# Substitutions in an antibody Fv modelled against a transcriptional regulator from Candidatus Bathyarchaeota

Target, the transcriptional regulator (possibly one domain of it): MVRRSVLDAVNHELRLIRYRLDDIEKTLNIFTPKPVAVQDTALLQLPDHLRCSYLMVASKGECDAVAVSNQTGRCRAIESNYLNQLSRMGWLLKRREGRRVLFRLAPH

Starting Fv, with heavy chain (HC) and light chain (LC) each numbered sequentially: VH: QVQLVESGGGVVKPGGSLRVSCVVSGFTFSYYLMHWVRQAPGKGLEWVSSIAHNNAIINYAESVKGRFTISRDNAKNSLYLQMNSLRAEDTAVYYCARLTFSESAADWADPWGQGTLVTVSS VL: QAVVTQPPSVSGAPGQRVIISCTGSGSDIDAGTNVHWYQQLPGTAPKLLIYGNNKRASGVPDRFSGSKSGTSASLAITGLQAEDEADYYCQSWDDDDNPVFGGGTKLTVL

Predicted structure:
């Protein structure tokens, strides 16, 4: 009972925040030049080559090393190595699908 | 200077609980994944648990799953390990360690704390 | 099964060369796996010695060197000195990206 009223209040606030974000996006009417990972400032401390691979996964959603390689132009073996390092560092989650290894962003 | 200081070790009976802590200084704690690694008397190093920089990713060794809980408080520069249902085989020195990275390589543990001894004994 | 094997002990006289092996079973040590080495002096915490297979940590003398080939990694110590008497651990990663330590090697300087 108390828990339901708190959830309703939180959901109301989340809806207002979403509305304000939508309004800002309409008002900008300009290109957004970079992927959105700005709430995690630790990302800025990653070495550039690892941050690049991380941002490709952020942009494409869950994908394998081939998909990242096609986007970055670095070879698949190099991207596979970087994505596994990011997984060990806790930035990505990985799962196996047959012979494929898929990577997605760790939750925040 | 970079420091990791463990505390909270002691003697506890089997089935008991204990919480060990690691307080860090000299670096930005919220950037780094942290490990707990233990060493039973006269034995080698055994990884226990890890926690990502933002609490989102947590992993446990199979031997401690369901009994141990890792946590962190980035505002207090503190890492914790809550150990429940303790067994004699959990007797060890417990070290915290930082997962460190560089431009050319990532994923090694440096630095390590000096450890805190947990003894599970009747 | 994530098992990394080291000899339990090695020994050498001052000035000699010793090698400590670190052998993975299955995929624990391969071309894509970084292997790290830690030195533990008696009564102290482990300290980083070699990282990224072959890179020396700050302050580590160049008589310490690391290498990796196939499913095996090696720590070589040349010009052996009394202060090198310690336990040495290699560390790799399992398939779930969790750290795996070797069993440790006790180095005795004769």

All structures, and the effect of every sequence change, were inferred from computational predictions rather than measured.

## HC F101V

The predicted affinity conferred by HC F101V fell far below that of the starting design, which remained the incumbent. In CDR-H3, F101 had lain against target Q45, P47 and M89, whereas the valine mutant could not be placed reliably on the target. The short, branched side chain probably could not span the surface that the ring had covered.

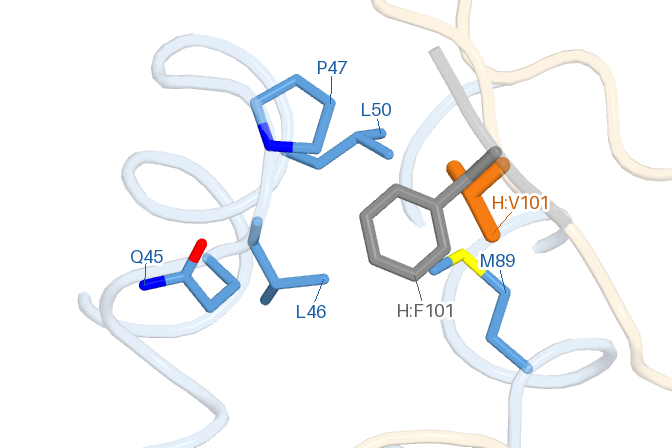
HC F101V laid onto the earlier pose near target Q45, P47 and M89, with the old side chain in gray, the new one in orange and target residues in blue. Dashes in these pictures mark polar contacts in a single prediction; the description keeps to bonds found in a majority of the models.

## HC I58T

The binder bearing HC I58T was predicted to hold the target far less well than the incumbent. This CDR-H2 isoleucine had made no consistent contact with the target, yet the mutant had no dependable binding mode. The contacts did not explain the loss, although a more polar residue may have unsettled the loop that presents neighbouring HC I57.

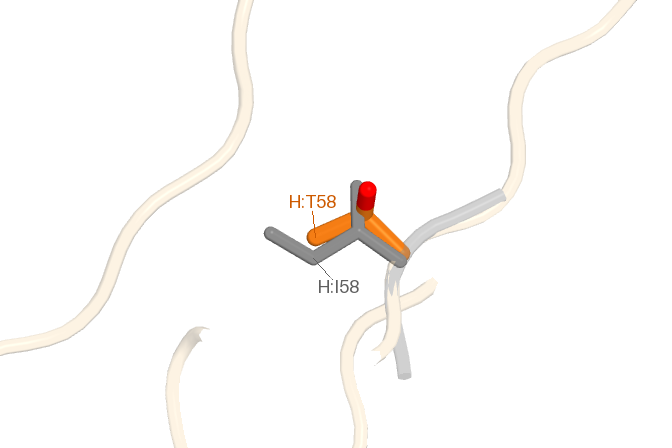
HC I58T laid onto the earlier pose, with no target residue near enough to be drawn.

## HC E103D

With HC E103D, the modelled complex seemed more tightly bound, and this mutant became the incumbent. The CDR-H3 glutamate had rested on target P47, while the shorter aspartate only grazed P47 and H49. Elsewhere, HC A106 came to lie against target Q85, and LC D95 gained a salt bridge with target R96. The benefit may therefore have been indirect, with a shorter side chain of the same charge letting the loops settle differently.

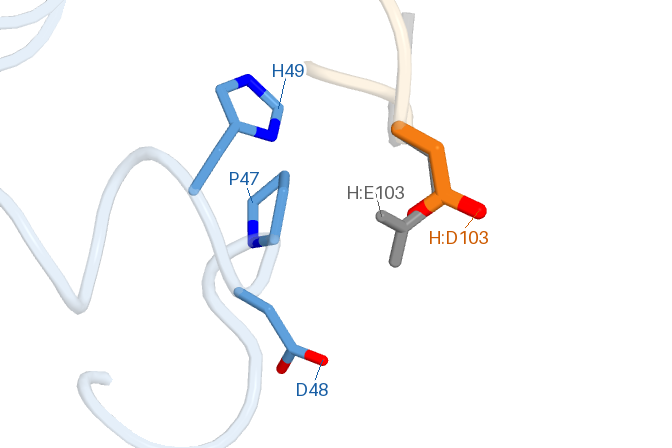
HC E103D beside target P47, D48 and H49.

## LC D97N

Mutant LC D97N showed a predicted gain in affinity and became the incumbent, retaining HC E103D. In CDR-L3, the aspartate had formed a hydrogen bond with target S87 and salt bridges with R88 and K94, while also lying against R88. Asparagine gave up the salt bridges but hydrogen-bonded to target N84 (including its backbone), S87 and R88, and fitted against the latter two. LC D96 also paired with target R96, whereas HC A106 eased away from target Q85. An amide both donates and accepts hydrogen bonds, which apparently suited this polar patch better than a negative charge did.

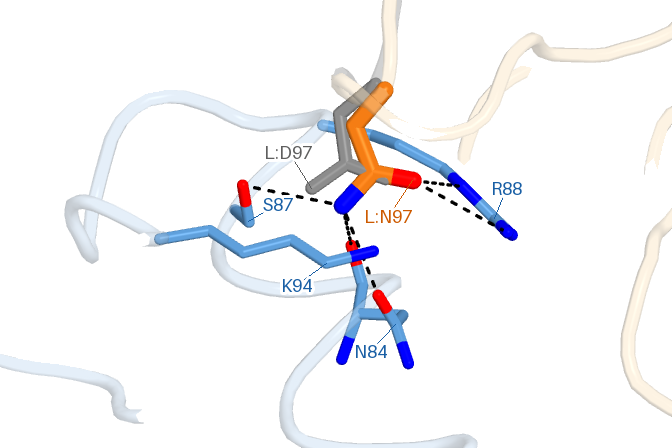
LC D97N, with the old binder laid onto the new pose, among target N84, S87, R88 and K94.

## HC Y31N

The computed affinity conferred by HC Y31N trailed that of the incumbent by a wide margin. The CDR-H1 tyrosine had covered target T41, A42 and Q45, but asparagine reached only Q45, and LC N97 also lost its close fit against target S87. This stretch of helix seemed to need a broad ring, for which a small polar group was a poor replacement.

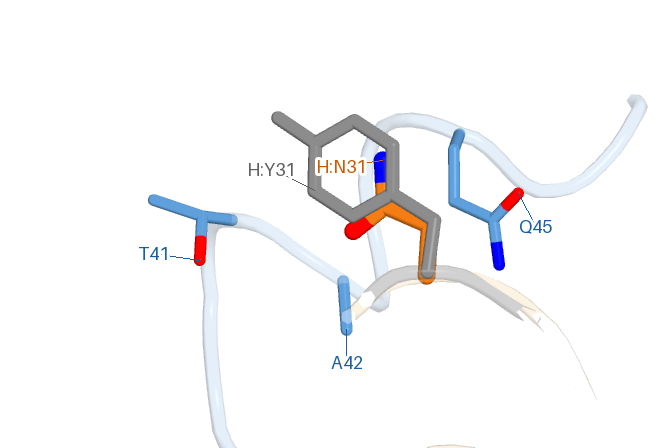
HC Y31N beside target T41, A42 and Q45.

## LC N97T

The binder bearing LC N97T was expected to adhere much more weakly than the incumbent. The asparagine's network with target N84, S87 and R88 gave way to a hydrogen bond with K94, and the pose shifted. LC D96 moved against target N84, but both it and LC D95 lost their bonds to target R96. Branched threonine probably lacked the geometry that had let aspartate and asparagine engage S87 and R88 together.

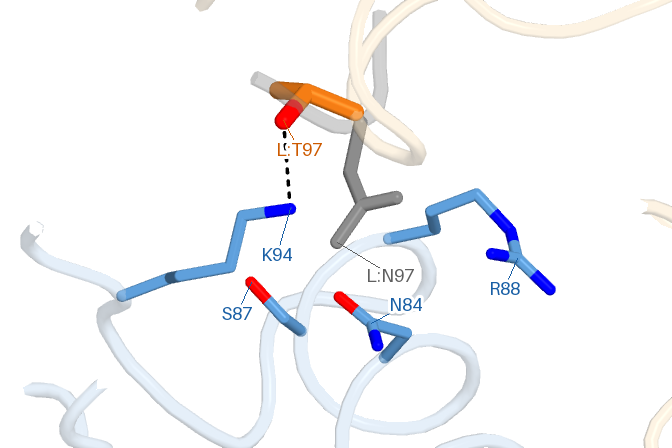
LC N97T among target N84, S87, R88 and K94.

## HC L99E

With HC L99E, the complex seemed far more loosely bound in the prediction. The leucine, at the base of CDR-H3, had made a hydrophobic contact with target M89, and the glutamate mutant found no trustworthy placement. Burying a carboxylate against methionine would be costly, and nearby target R88 evidently offered no adequate compensation.

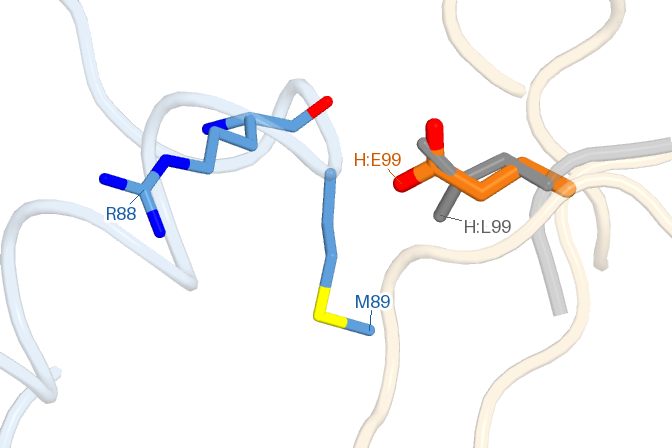
HC L99E laid onto the earlier pose beside target R88 and M89.

## HC L99P

Mutant HC L99P showed a large loss in predicted affinity. Proline still touched target M89, as leucine had, but the pose moved. The backbone of HC A106 gained a hydrogen bond to target Q85, while LC D95 and D96 both lost their bonds to target R96. Together with the glutamate result, this suggested that the position needed leucine's shape and backbone freedom as well as its nonpolar character.

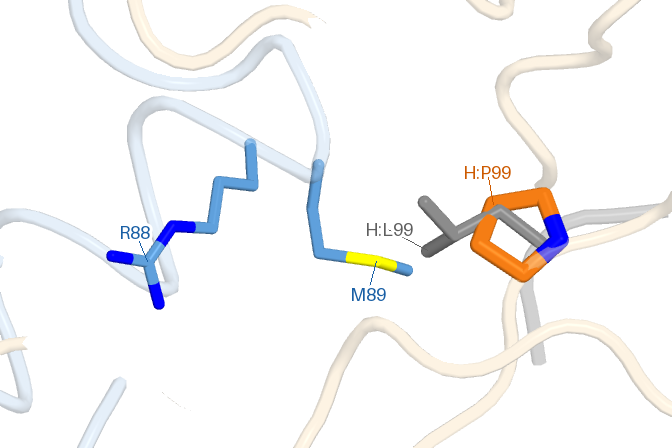
HC L99P beside target R88 and M89.

## HC L33I

The modelled affinity conferred by HC L33I was far lower than the incumbent's. This CDR-H1 leucine had also rested on target M89, and with isoleucine the binding mode became uncertain. Because the two residues are isomers of similar hydrophobicity, shape was the likely cause: branching closer to the backbone may have spoiled a snug fit around the methionine.

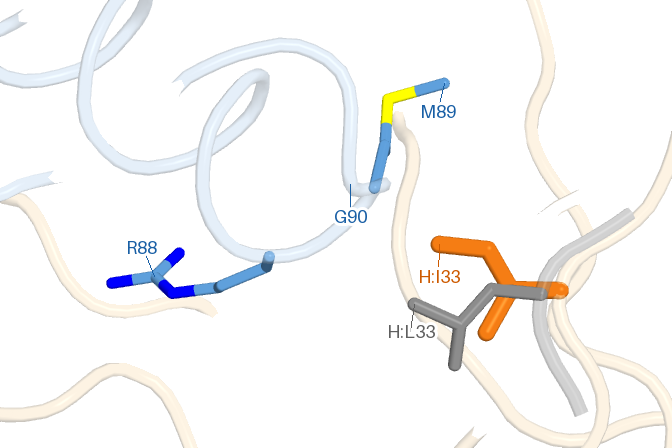
HC L33I near target R88, M89 and G90.

## LC W93Y

The binder bearing LC W93Y was predicted to grip the target much less firmly than the incumbent. The CDR-L3 tryptophan had lain against target R88, but no convincing arrangement emerged for the tyrosine mutant. An indole offers arginine a wide, electron-rich surface, and the smaller phenol ring may have been unable to reproduce that support.

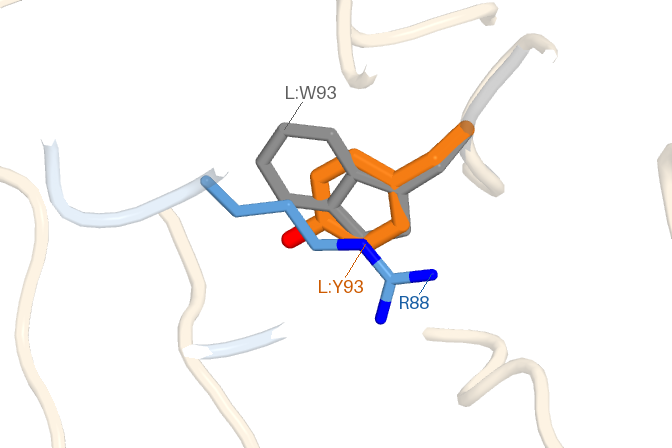
LC W93Y laid onto the earlier pose beside target R88.

## HC F101Y

With HC F101Y, the computed complex seemed more tightly bound, and the substitution joined HC E103D + LC D97N in a new incumbent. Tyrosine kept the phenylalanine's contacts with target P47 and M89, though not with Q45, and HC I57 gained a contact with target L92. Set against the valine mutant, this pointed to a preference for an aromatic ring. No hydrogen bond from the added hydroxyl to the target was seen, so the gain may have reflected a small adjustment in packing.

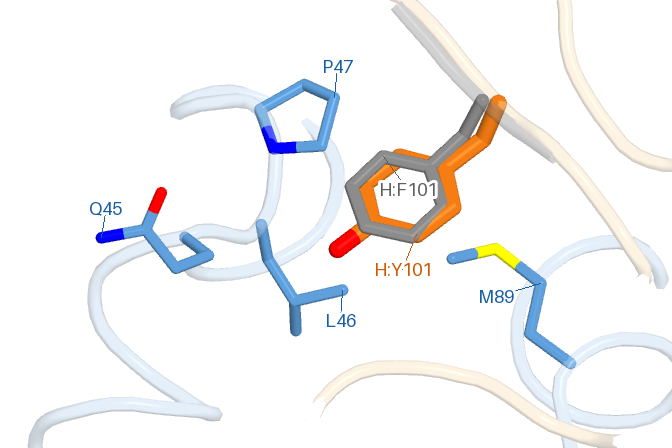
HC F101Y beside target Q45, L46, P47 and M89.

## LC D95S

Mutant LC D95S showed essentially no change in predicted affinity, and the incumbent was retained. In CDR-L3, the backbone of D95 had hydrogen-bonded to target K94 and R96, and serine kept only the bond to K94. Since the position worked through its main chain in this design, the carboxylate appeared dispensable.

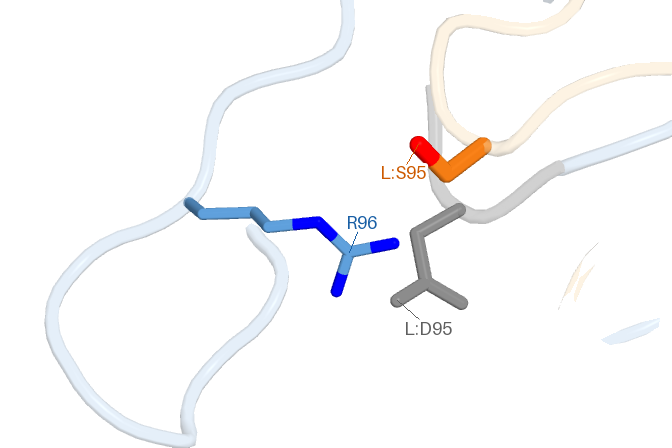
LC D95S beside target R96.

## HC A106S

The expected affinity conferred by HC A106S trailed that of the incumbent. The CDR-H3 alanine had brushed target Q85 and M89, whereas serine brushed only Q85. The backbones of HC S102 and A105 gained hydrogen bonds to target Q85, but LC N97 lost its hydrogen bond to target R88. The new bonds may have been worth less than the one they displaced.

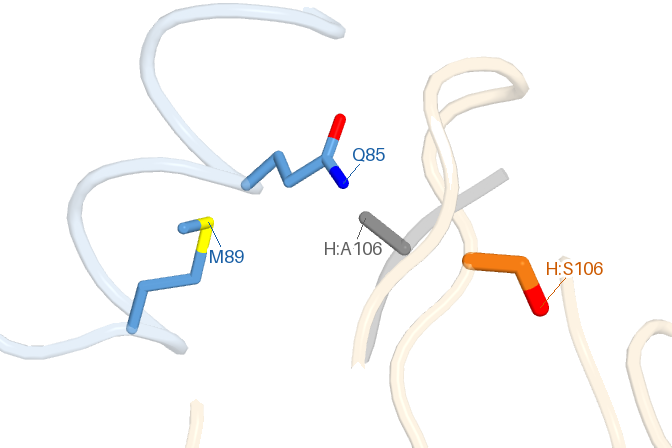
HC A106S near target Q85 and M89.

## LC P99V

The binder bearing LC P99V was modelled as attaching far more weakly than the incumbent. Neither residue made lasting contact with the target from this CDR-L3 position. Nevertheless, LC N97 lost hydrogen bonding to target N84, and HC A52 and I57 drew away from target G90 and L92, respectively. The rigid proline had plausibly held the loop in shape and helped to orient the two chains.

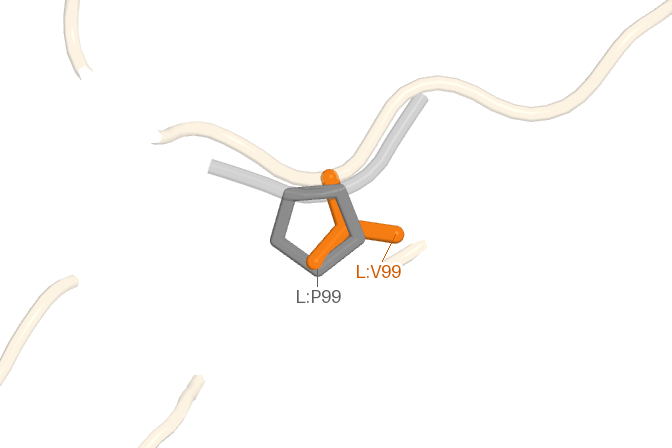
LC P99V, with the old binder laid onto the new pose and no target residue near enough to be drawn.

## HC A56N

With HC A56N, the predicted complex seemed more loosely bound. The CDR-H2 alanine had only skimmed target A106, while asparagine lay against target P107 and hydrogen-bonded to its backbone. At the same time, the contacts of HC A52 with target G90 and of HC I57 with target L92 disappeared. The larger side chain may have gained its peripheral hold by lifting the loop from a more valuable surface.

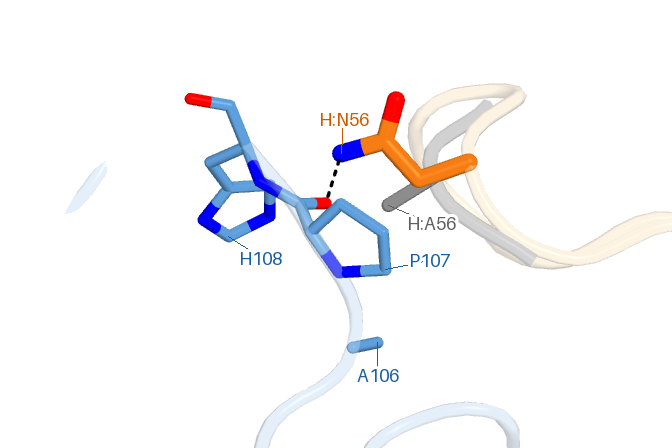
HC A56N beside target A106, P107 and H108.

## HC A52S

Mutant HC A52S showed about the same computed affinity as the incumbent and was not carried forward. Alanine and serine both sat against target G90 from this CDR-H2 position. Glycine allows a close approach to the backbone, and either small side chain appeared to fit, with the hydroxyl adding no evident benefit.

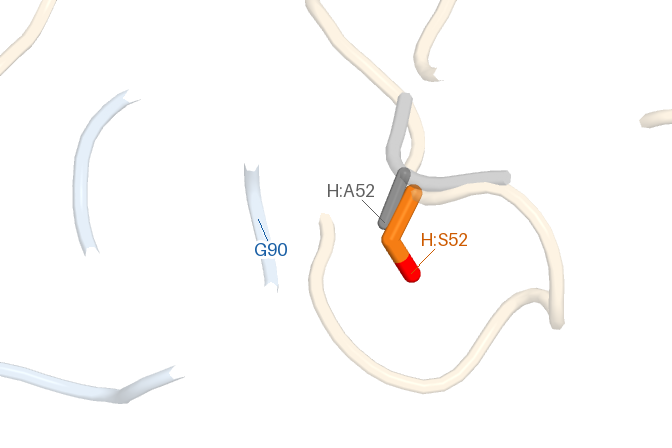
HC A52S beside target G90.

## HC D103P

The predicted affinity conferred by HC D103P fell far short of the incumbent's. Proline settled against target P47, where aspartate had made only glancing contact with P47 and H49. As with the original glutamate, closer contact with P47 accompanied a poorer prediction. The contacts alone did not explain so large a loss, but proline may have distorted CDR-H3, and it also removed the negative charge.

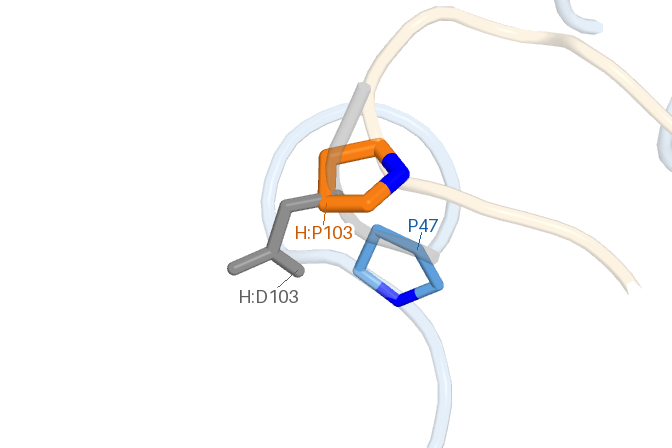
HC D103P beside target P47.

## HC F101Y + HC E103D + LC D97N

The best design overall combined these three substitutions. It was predicted to bind far better than the starting Fv, and its interface was modelled with confidence.

Final sequence: VH: QVQLVESGGGVVKPGGSLRVSCVVSGFTFSYYLMHWVRQAPGKGLEWVSSIAHNNAIINYAESVKGRFTISRDNAKNSLYLQMNSLRAEDTAVYYCARLTYSDSAADWADPWGQGTLVTVSS VL: QAVVTQPPSVSGAPGQRVIISCTGSGSDIDAGTNVHWYQQLPGTAPKLLIYGNNKRASGVPDRFSGSKSGTSASLAITGLQAEDEADYYCQSWDDDNNPVFGGGTKLTVL

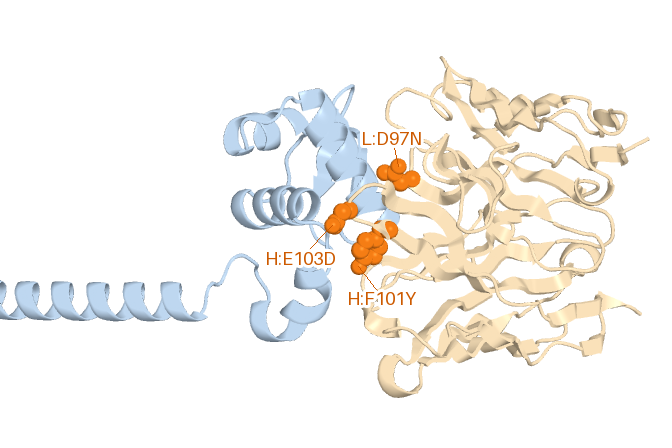
The whole final complex, with the target in pale blue, the binder in pale orange and the side chains that differ from the start as orange spheres.

## What the target wanted from a binder

The predictions favoured a closely fitted surface around target R88 and M89. For M89, this meant leucines at HC 33 and HC 99 and an aromatic ring at HC 101, preferably tyrosine, which also covered target P47. R88 was held by LC W93, by a salt bridge from HC D107 and by LC 97, where asparagine was preferred and also bonded to target N84 and S87.

On the flanks, tyrosine was favoured at HC 31 to cover target T41, A42 and Q45. HC H53 met target A42 and W91, HC I57 lay across target G90, L92 and L93, and LC D96 paired with target R96, although, like HC D107, these three were never varied. Aspartate was preferred at HC 103 and alanine at HC 56 and HC 106, while HC 52 and LC 95 tolerated serine.

The predictions disfavoured shrinking the aromatic residues, placing charge or altered branching against target M89, threonine at LC 97, and proline at HC 99 or HC 103. They also favoured preserving HC I58 and LC P99, despite their lack of steady contact with the target. New hydrogen bonds at the rim brought no predicted benefit when established contacts were lost in exchange.